# Mutating an antibody Fv against a ribosomal-protein-alanine N-acetyltransferase

The target was a ribosomal-protein-alanine N-acetyltransferase from Roseobacteraceae.

Target sequence: MTADQMAHIHAAAFVQERGWTADEFTQLLGQKFVHPFTTEGGFALTRTLAGESELLTLAVSPLFQRHGIARSLLATWLAAVRSEADVAFLEVAADNHAAIALYQSAGFTRSGLRKAYYARNDATAVDAVLMSHALTRG

Starting Fv, with heavy (HC) and light (LC) chains each numbered sequentially: VH: EVKLDETGGGLVQPGRPMKLSCVASGFSIFFDDMNWVRQSPEKGLEWVAQIGGLKGGAETYYSDSVKGRFTISRDDSKSSVYLQMNNLRAEDMGIYYCTSERHYKFYWGQGTLVTVSA VL: DVVMTQTPLSLPVSLGDQASISCRSSQSITDDYGNSYLHWYLQKPGQSPKLLIYKASDRFSGVPDRFSGSGSGTDFTLKISRVEAEDLGVYFCSQTFDIPYTFGGGTKLEIK

A model of the two together, with the target as the first chain:
Amino acid sequence: MTADQMAHIHAAAFVQERGWTADEFTQLLGQKFVHPFTTEGGFALTRTLAGESELLTLAVSPLFQRHGIARSLLATWLAAVRSEADVAFLEVAADNHAAIALYQSAGFTRSGLRKAYYARNDATAVDAVLMSHALTRG
Amino acid sequence: EVKLDETGGGLVQPGRPMKLSCVASGFSIFFDDMNWVRQSPEKGLEWVAQIGGLKGGAETYYSDSVKGRFTISRDDSKSSVYLQMNNLRAEDMGIYYCTSERHYKFYWGQGTLVTVSA
Amino acid sequence: DVVMTQTPLSLPVSLGDQASISCRSSQSITDDYGNSYLHWYLQKPGQSPKLLIYKASDRFSGVPDRFSGSGSGTDFTLKISRVEAEDLGVYFCSQTFDIPYTFGGGTKLEIK
Repeated sequence: MTADQMAHIHAAAFVQERGWTADEFTQLLGQKFVHPFTTEGGFALTRTLAGESELLTLAVSPLFQRHGIARSLLATWLAAVRSEADVAFLEVAADNHAAIALYQSAGFTRSGLRKAYYARNDATAVDAVLMSHALTRG
Repeated sequence: EVKLDETGGGLVQPGRPMKLSCVASGFSIFFDDMNWVRQSPEKGLEWVAQIGGLKGGAETYYSDSVKGRFTISRDDSKSSVYLQMNNLRAEDMGIYYCTSERHYKFYWGQGTLVTVSA
Repeated sequence: DVVMTQTPLSLPVSLGDQASISCRSSQSITDDYGNSYLHWYLQKPGQSPKLLIYKASDRFSGVPDRFSGSGSGTDFTLKISRVEAEDLGVYFCSQTFDIPYTFGGGTKLEIK
């Protein structure tokens, strides 16, 4: 999957926010601790550093809105990092109820809040919900 | 491995400008909130400015003591953060640290000294 | 602004002693999920501050387990179970609950 394809999928998936550009994805993919997980129609970008793994974005093309793509990407990510990290984290807009439900079904629980973190085109910012998933016993 | 390197400090006369730079290596700052924090013997540690990461729309925030005079910016393609300081005053003197912030975990640079002297 | 008050200002110890440092905020810095936005740093002479504890009690990567943090709301404590020579320096607390971020005045841990 190319950076151009990622930018297209991202813009189509996140219509209430600025889509990330192909140049931004190219630079992210060149970063040492950033790892992509891709499938037809979707991708996840992650960062694993200092015993933690963060889901930076998860985007699925509306043309590939089959059930299980996002869940499969999550499962692949978590399996890949369980030996390297003690905890997985993500941030999600508080109004993205479908994504929150998906993450909860994958074993994430709410663990914090960032007030008015996501800008919206309609001027009212939205809180970010922090969610976490323990990766190791203990 | 994870490193922040500040440059651009030095001696400056009151009323003149100075620009600080911070370069990150060993990690991506795209999603991190980036801060400038200064330290002086008189005031201790003092937060100066913040610029939000990519998800947060790069929102900027300033302490009241620097509003209108200082501008924080970022260039993620260069893994860099900048602090443009205009109309410098004696009370702006100190060691300026760049910090990266994600989920309340912080990495700090080693600092760059700003001396304001007539 | 949230005022952070740190005590004591100076803490003389012998190597192997337990040390305890207090930090108090002028208002609650704990969110509705129970997260306390209180962080502890150690600054050694000639160095920048280094993160030890974040969110009141979570140890940062590579920090020895002799460091522990506790507290919530407005009252927080950093403990060092057995002080070693490399632990000497100035300890700061900080809050990141509200802008502007604010710092305690520091506690100097030094040998008697």

All structures here were modelled, and every verdict on binding is a prediction drawn from those models, not a measurement.

## Candidate 1: HC L54Q/G57R

Swapping in HC L54Q/G57R gave a stronger predicted binder than the starting design. In CDR-H2, the leucine had rested on target W20, whereas glutamine only grazed target R18 and W20. The glycine had made no lasting contact, but arginine hydrogen-bonded to the backbone of target A116 and lay against Y118, A119 and A125. This added reach plausibly helped, although neither mutation was tested alone. The pair became the incumbent.

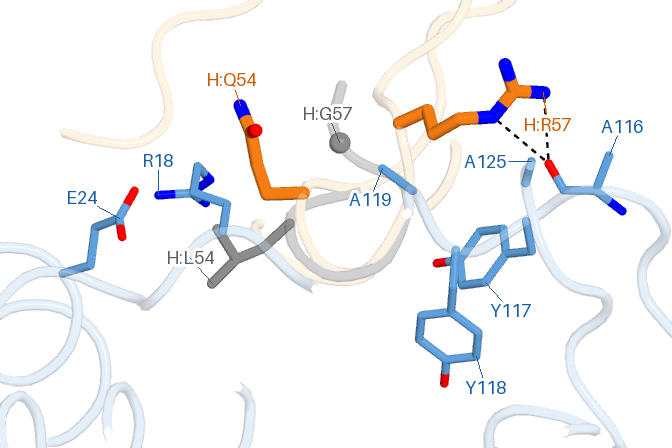
HC L54Q/G57R near target R18, A116, Y118 and A119, with old side chains gray, new ones orange and target residues blue. In every panel, a dashed line is a polar contact in that particular model; the discussion ignores those that don't recur across predictions.

## Candidate 2: HC F31N/LC N35F

Against the target, HC F31N/LC N35F was predicted to perform better than the incumbent. In CDR-H1, asparagine gave up phenylalanine's packing on target W20 and L28, stayed against L56 and hydrogen-bonded to its backbone. CDR-L1 made the opposite trade, exchanging a hydrogen bond to the backbone of target S111 for ring packing along R110, S111 and G112. Either exchange could have supplied the gain, and both were carried forward.

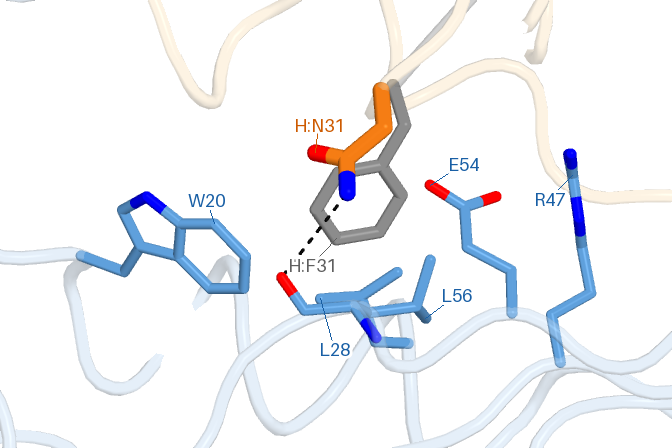
HC F31N beside target W20, L28 and L56.

## Candidate 3: HC Q54L/R57G

HC Q54L/R57G was expected to lower affinity sharply. Leucine kept a main-chain hydrogen bond to target R18 but could not reproduce glutamine's side-chain bond. Glycine surrendered the bond to target A116 and the packing on Y117, Y118, A119 and A125. The original CDR-H2 pair apparently held these target loops less well, and the incumbent stood.

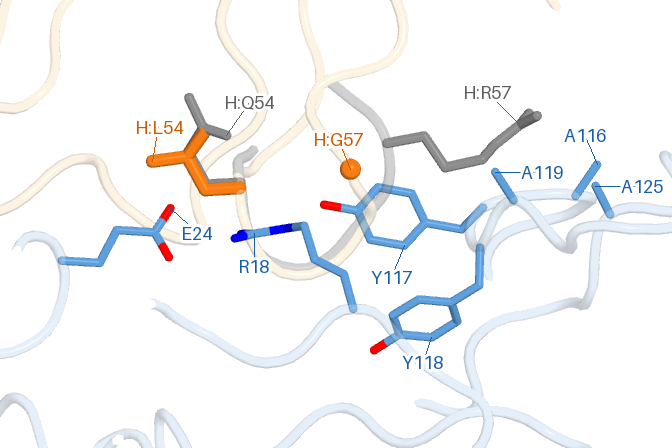
HC Q54L/R57G near target R18, A116 to A119 and A125.

## Candidate 4: HC K55I

Variant HC K55I behaved in the model as a severely compromised binder. This CDR-H2 lysine had packed on target W20 and Y118 while donating hydrogen bonds to the backbones of L56 and E91. Isoleucine retained the packing and added target Y117, but had no amino group to offer. The site therefore seemed to need a long side chain with a polar tip, and lysine stayed.

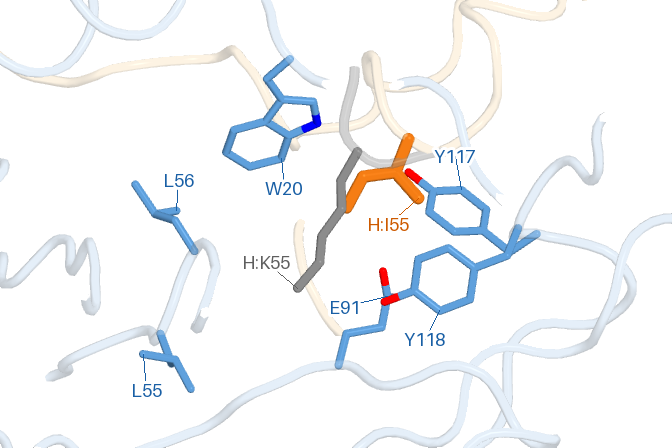
HC K55I among target W20, L56, E91, Y117 and Y118.

## Candidate 5: HC F30R/R102A

Introducing HC F30R/R102A left a far weaker predicted binder. The CDR-H1 phenylalanine had covered target W20, E24 and L28. Arginine kept W20 and formed a salt bridge with E24, but lost L28 and brought positive charge near target R18. In CDR-H3, alanine forfeited salt bridges to target E54 and E91 and packing on F89, merely brushing R47. Either change could have been costly, and neither was kept.

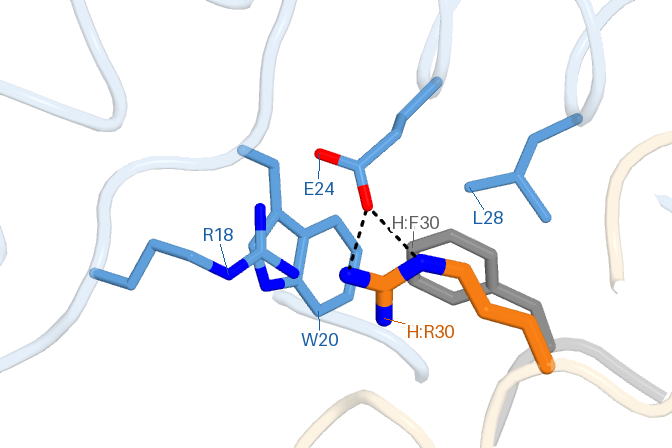
HC F30R beside target R18, W20, E24 and L28.

## Candidate 6: HC N31F/R57G

The HC N31F/R57G variant was computed to perform worse than the incumbent. Phenylalanine regained target W20 and L28 at the expense of the hydrogen bond to the L56 backbone, while glycine again let go of the target loop around Y118. New contacts elsewhere, including a salt bridge from LC D98 to target K115, evidently did not compensate. The pair was discarded.

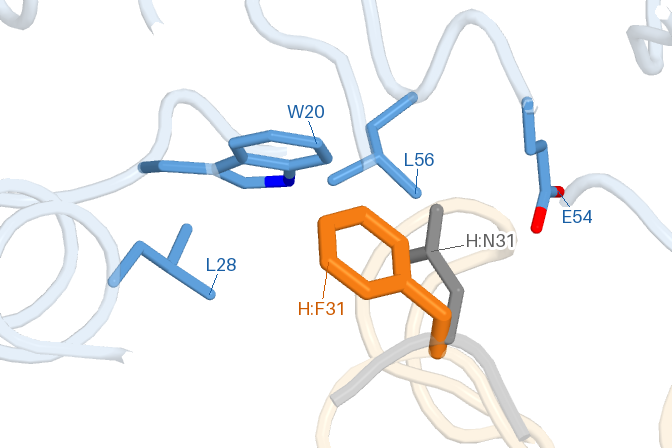
HC N31F beside target W20, L28, E54 and L56.

## Candidate 7: HC F30D

HC F30D was expected to weaken binding greatly. The complex could not be modelled reliably, so no new contacts could be assigned. Aspartate removed the ring covering target W20 and L28 and would probably have placed negative charge beside E24, a poor match for that helical surface. Phenylalanine was retained.

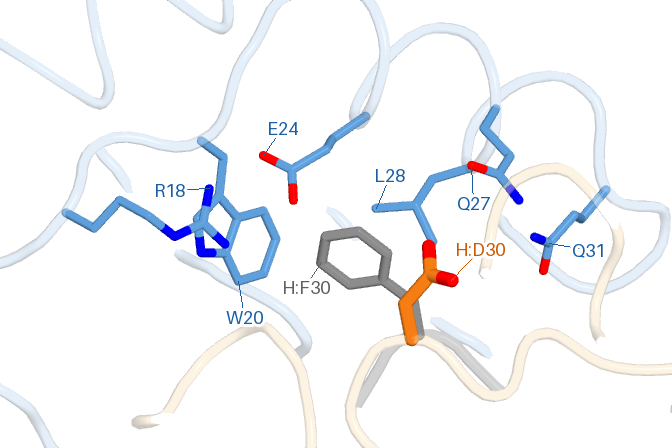
HC F30D with target W20, E24, Q27 and L28.

## Candidate 8: HC R102S/LC F35V

Variant HC R102S/LC F35V emerged as roughly equivalent to the incumbent in predicted binding. Serine replaced the salt bridges to target E54 and E91 with a hydrogen bond to E54, and removed a positive charge from beside target R47. Valine still packed on target S111 and G112 but fell short of R110.

The arginine's bridges thus appeared dispensable, perhaps because repulsion offset their benefit. That cast suspicion on HC F30R in candidate 5, although alanine could not have made serine's bond. The incumbent was unchanged.

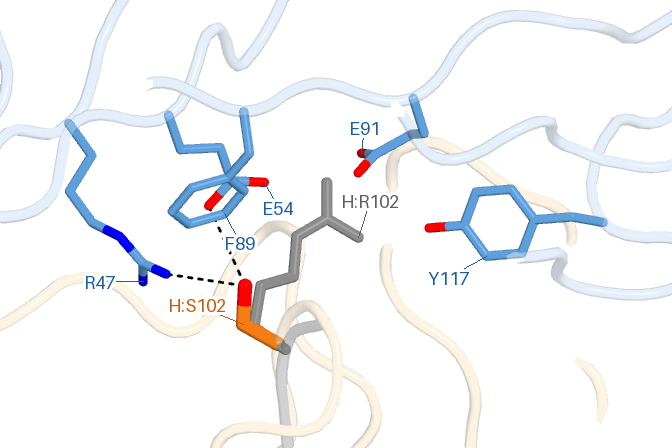
HC R102S near target R47, E54, F89 and E91.

## Candidate 9: HC G53V/K105Y

Swapping in HC G53V/K105Y produced a much weaker binder in the model. In CDR-H3, tyrosine reduced a salt bridge with target E52 to a hydrogen bond. In CDR-H2, valine only skimmed target Y117, as glycine had, but nearby HC K55 lost its bonds to the backbones of target L56 and E91. The branched residue may have disturbed the loop, though the two effects could not be separated. Both mutations were dropped.

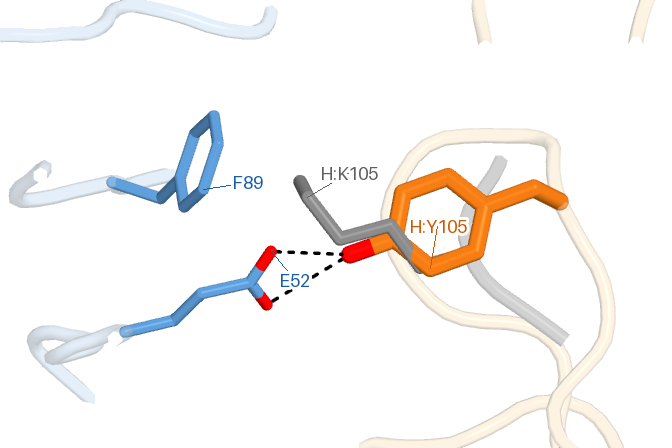
HC K105Y beside target E52 and F89.

## Candidate 10: HC E101D

Against the target, HC E101D was predicted to outperform the incumbent. Neither acid made a persistent target contact at this CDR-H3 position, so direct interactions did not explain the gain. Shortening the side chain may have let its surroundings settle, since HC F27 now packed on target L49, HC Q50 hydrogen-bonded to target R114, and the LC F97 backbone bonded to target K115. The mutation was adopted.

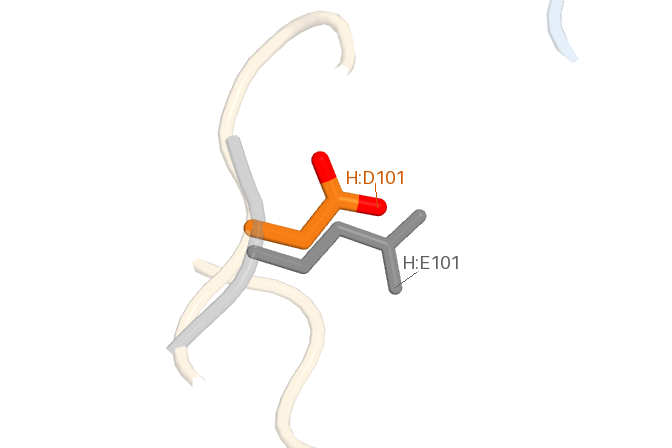
HC E101D, with no target residue close enough to be drawn.

## Candidate 11: HC G52H/Y104F

HC G52H/Y104F was expected to raise affinity. In CDR-H2, histidine packed on target Y117, where glycine had only brushed R114. In CDR-H3, phenylalanine lost tyrosine's hydrogen bond to the backbone of target L113, but kept L130 and gained packing on R114. HC D33 also engaged target Y117, and HC N31 bonded to target E54. A closer fit around Y117 and R114 was a plausible joint explanation, and the pair became the incumbent.

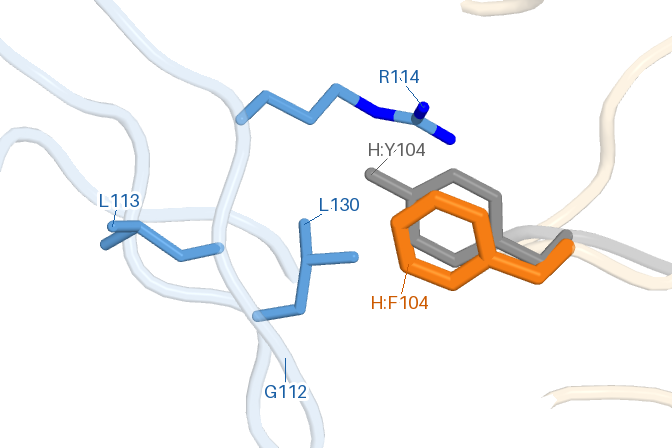
HC Y104F near target L113, R114 and L130.

## Candidate 12: HC N31F/Q54L

Variant HC N31F/Q54L was modelled as a badly compromised binder. Both hydrophobic side chains packed on target W20, but hydrogen bonds to target E54, R18 and the L56 backbone disappeared. HC F30 also lost contact with that tryptophan, suggesting competition for the same surface. The two amides stayed.

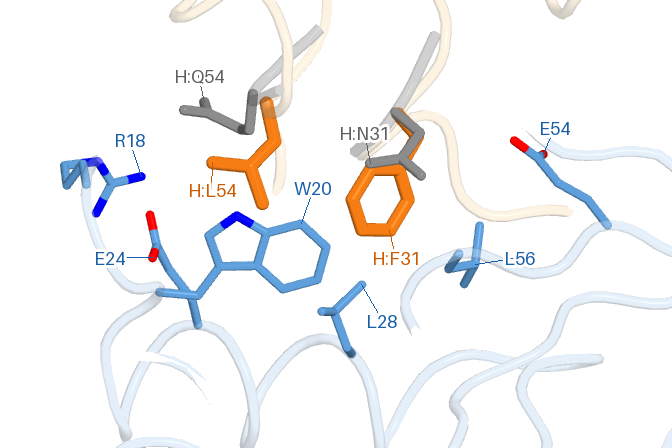
HC N31F/Q54L near target R18, W20, E54 and L56.

## Candidate 13: HC F30L/D101Y

Introducing HC F30L/D101Y left the Fv a far weaker predicted binder. Leucine held target E24 and L28 but missed W20, suggesting that hydrophobicity without the ring's reach was insufficient. In the incumbent's model, the aspartate now formed a salt bridge with target R114, whereas tyrosine found no stable partner. Either loss could have mattered, and the pair was rejected.

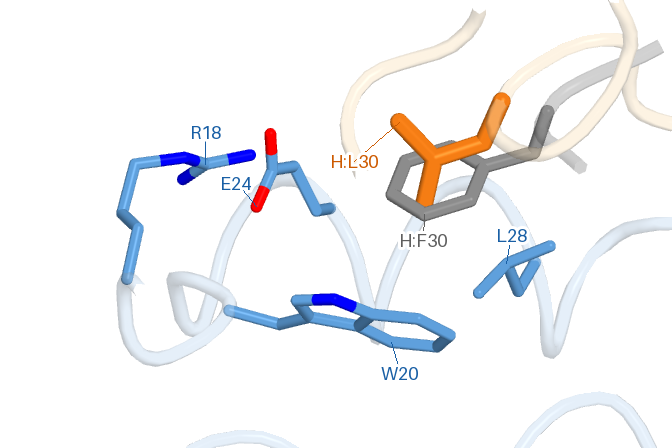
HC F30L beside target W20, E24 and L28.

## Candidate 14: HC G53K/R102D

The HC G53K/R102D variant was predicted to perform far worse than the incumbent. Glycine had bonded to target Y117 through its backbone. Lysine also bonded to Y117 and formed a salt bridge with target E91, but approached the positive R114. Aspartate exchanged arginine's bridge to target E52 for one to R47, while facing the acidic E52 and E54. Each new ion pair thus came with a repulsion, which may explain the loss. Neither mutation was kept.

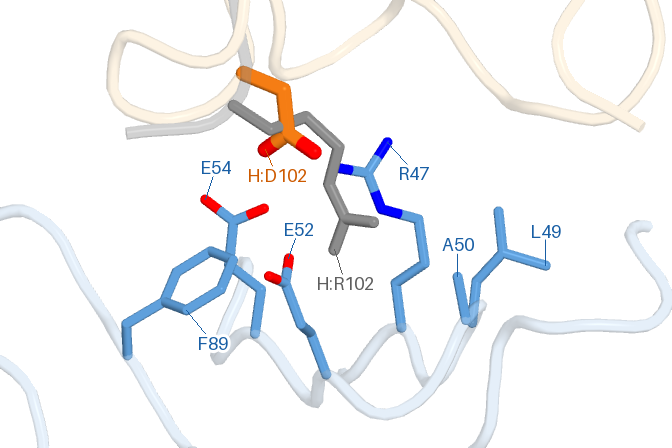
HC R102D among target R47, E52, E54 and F89.

## What the target favored

The best design was candidate 11, predicted to bind far better than the start. It carried HC F31N/G52H/L54Q/G57R/E101D/Y104F and LC N35F.

Final sequence: VH: EVKLDETGGGLVQPGRPMKLSCVASGFSIFNDDMNWVRQSPEKGLEWVAQIHGQKGRAETYYSDSVKGRFTISRDDSKSSVYLQMNNLRAEDMGIYYCTSDRHFKFYWGQGTLVTVSA VL: DVVMTQTPLSLPVSLGDQASISCRSSQSITDDYGFSYLHWYLQKPGQSPKLLIYKASDRFSGVPDRFSGSGSGTDFTLKISRVEAEDLGVYFCSQTFDIPYTFGGGTKLEIK

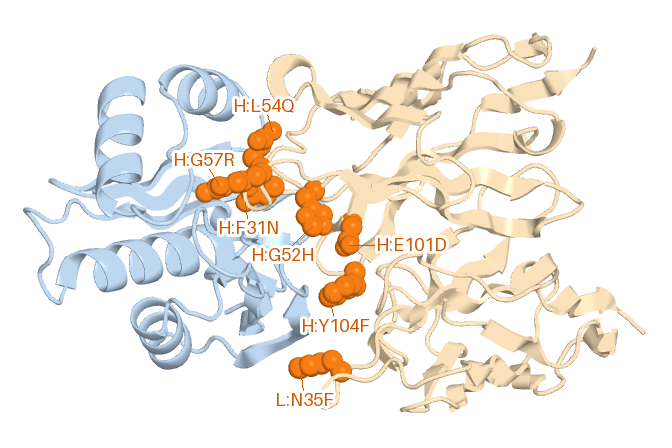
The final complex, with the target pale blue, the binder pale orange and side chains that differ from the start as orange spheres.

Single mutations gave the clearest evidence. The predictions favored phenylalanine at HC 30 over target W20 and L28, lysine at HC 55 reaching the backbones of target L56 and E91, and the shorter acid at HC 101.

Combined mutations supported amides at HC 31 and 54, bonding to target E54, L56 and R18, and arginine at HC 57 against the target loop around A119. They also supported rings at HC 52 against target Y117, HC 104 against R114 and L130, and LC 35 along R110 to G112, where valine seemed tolerable. Salt bridges from HC D32, D33 and K105 met target R47, R114 and E52, respectively, while HC H103 lay on target F89, E91 and L130.

The predictions disfavored designs that put charge at HC 30, enlarged HC G53, or replaced the hydrogen-bonding side chains at HC 31, 54 and 55 with hydrophobic ones. Where the target's acids and arginines lay close together, as around HC 102, a small polar residue appeared adequate, and new salt bridges did not ensure better predicted binding.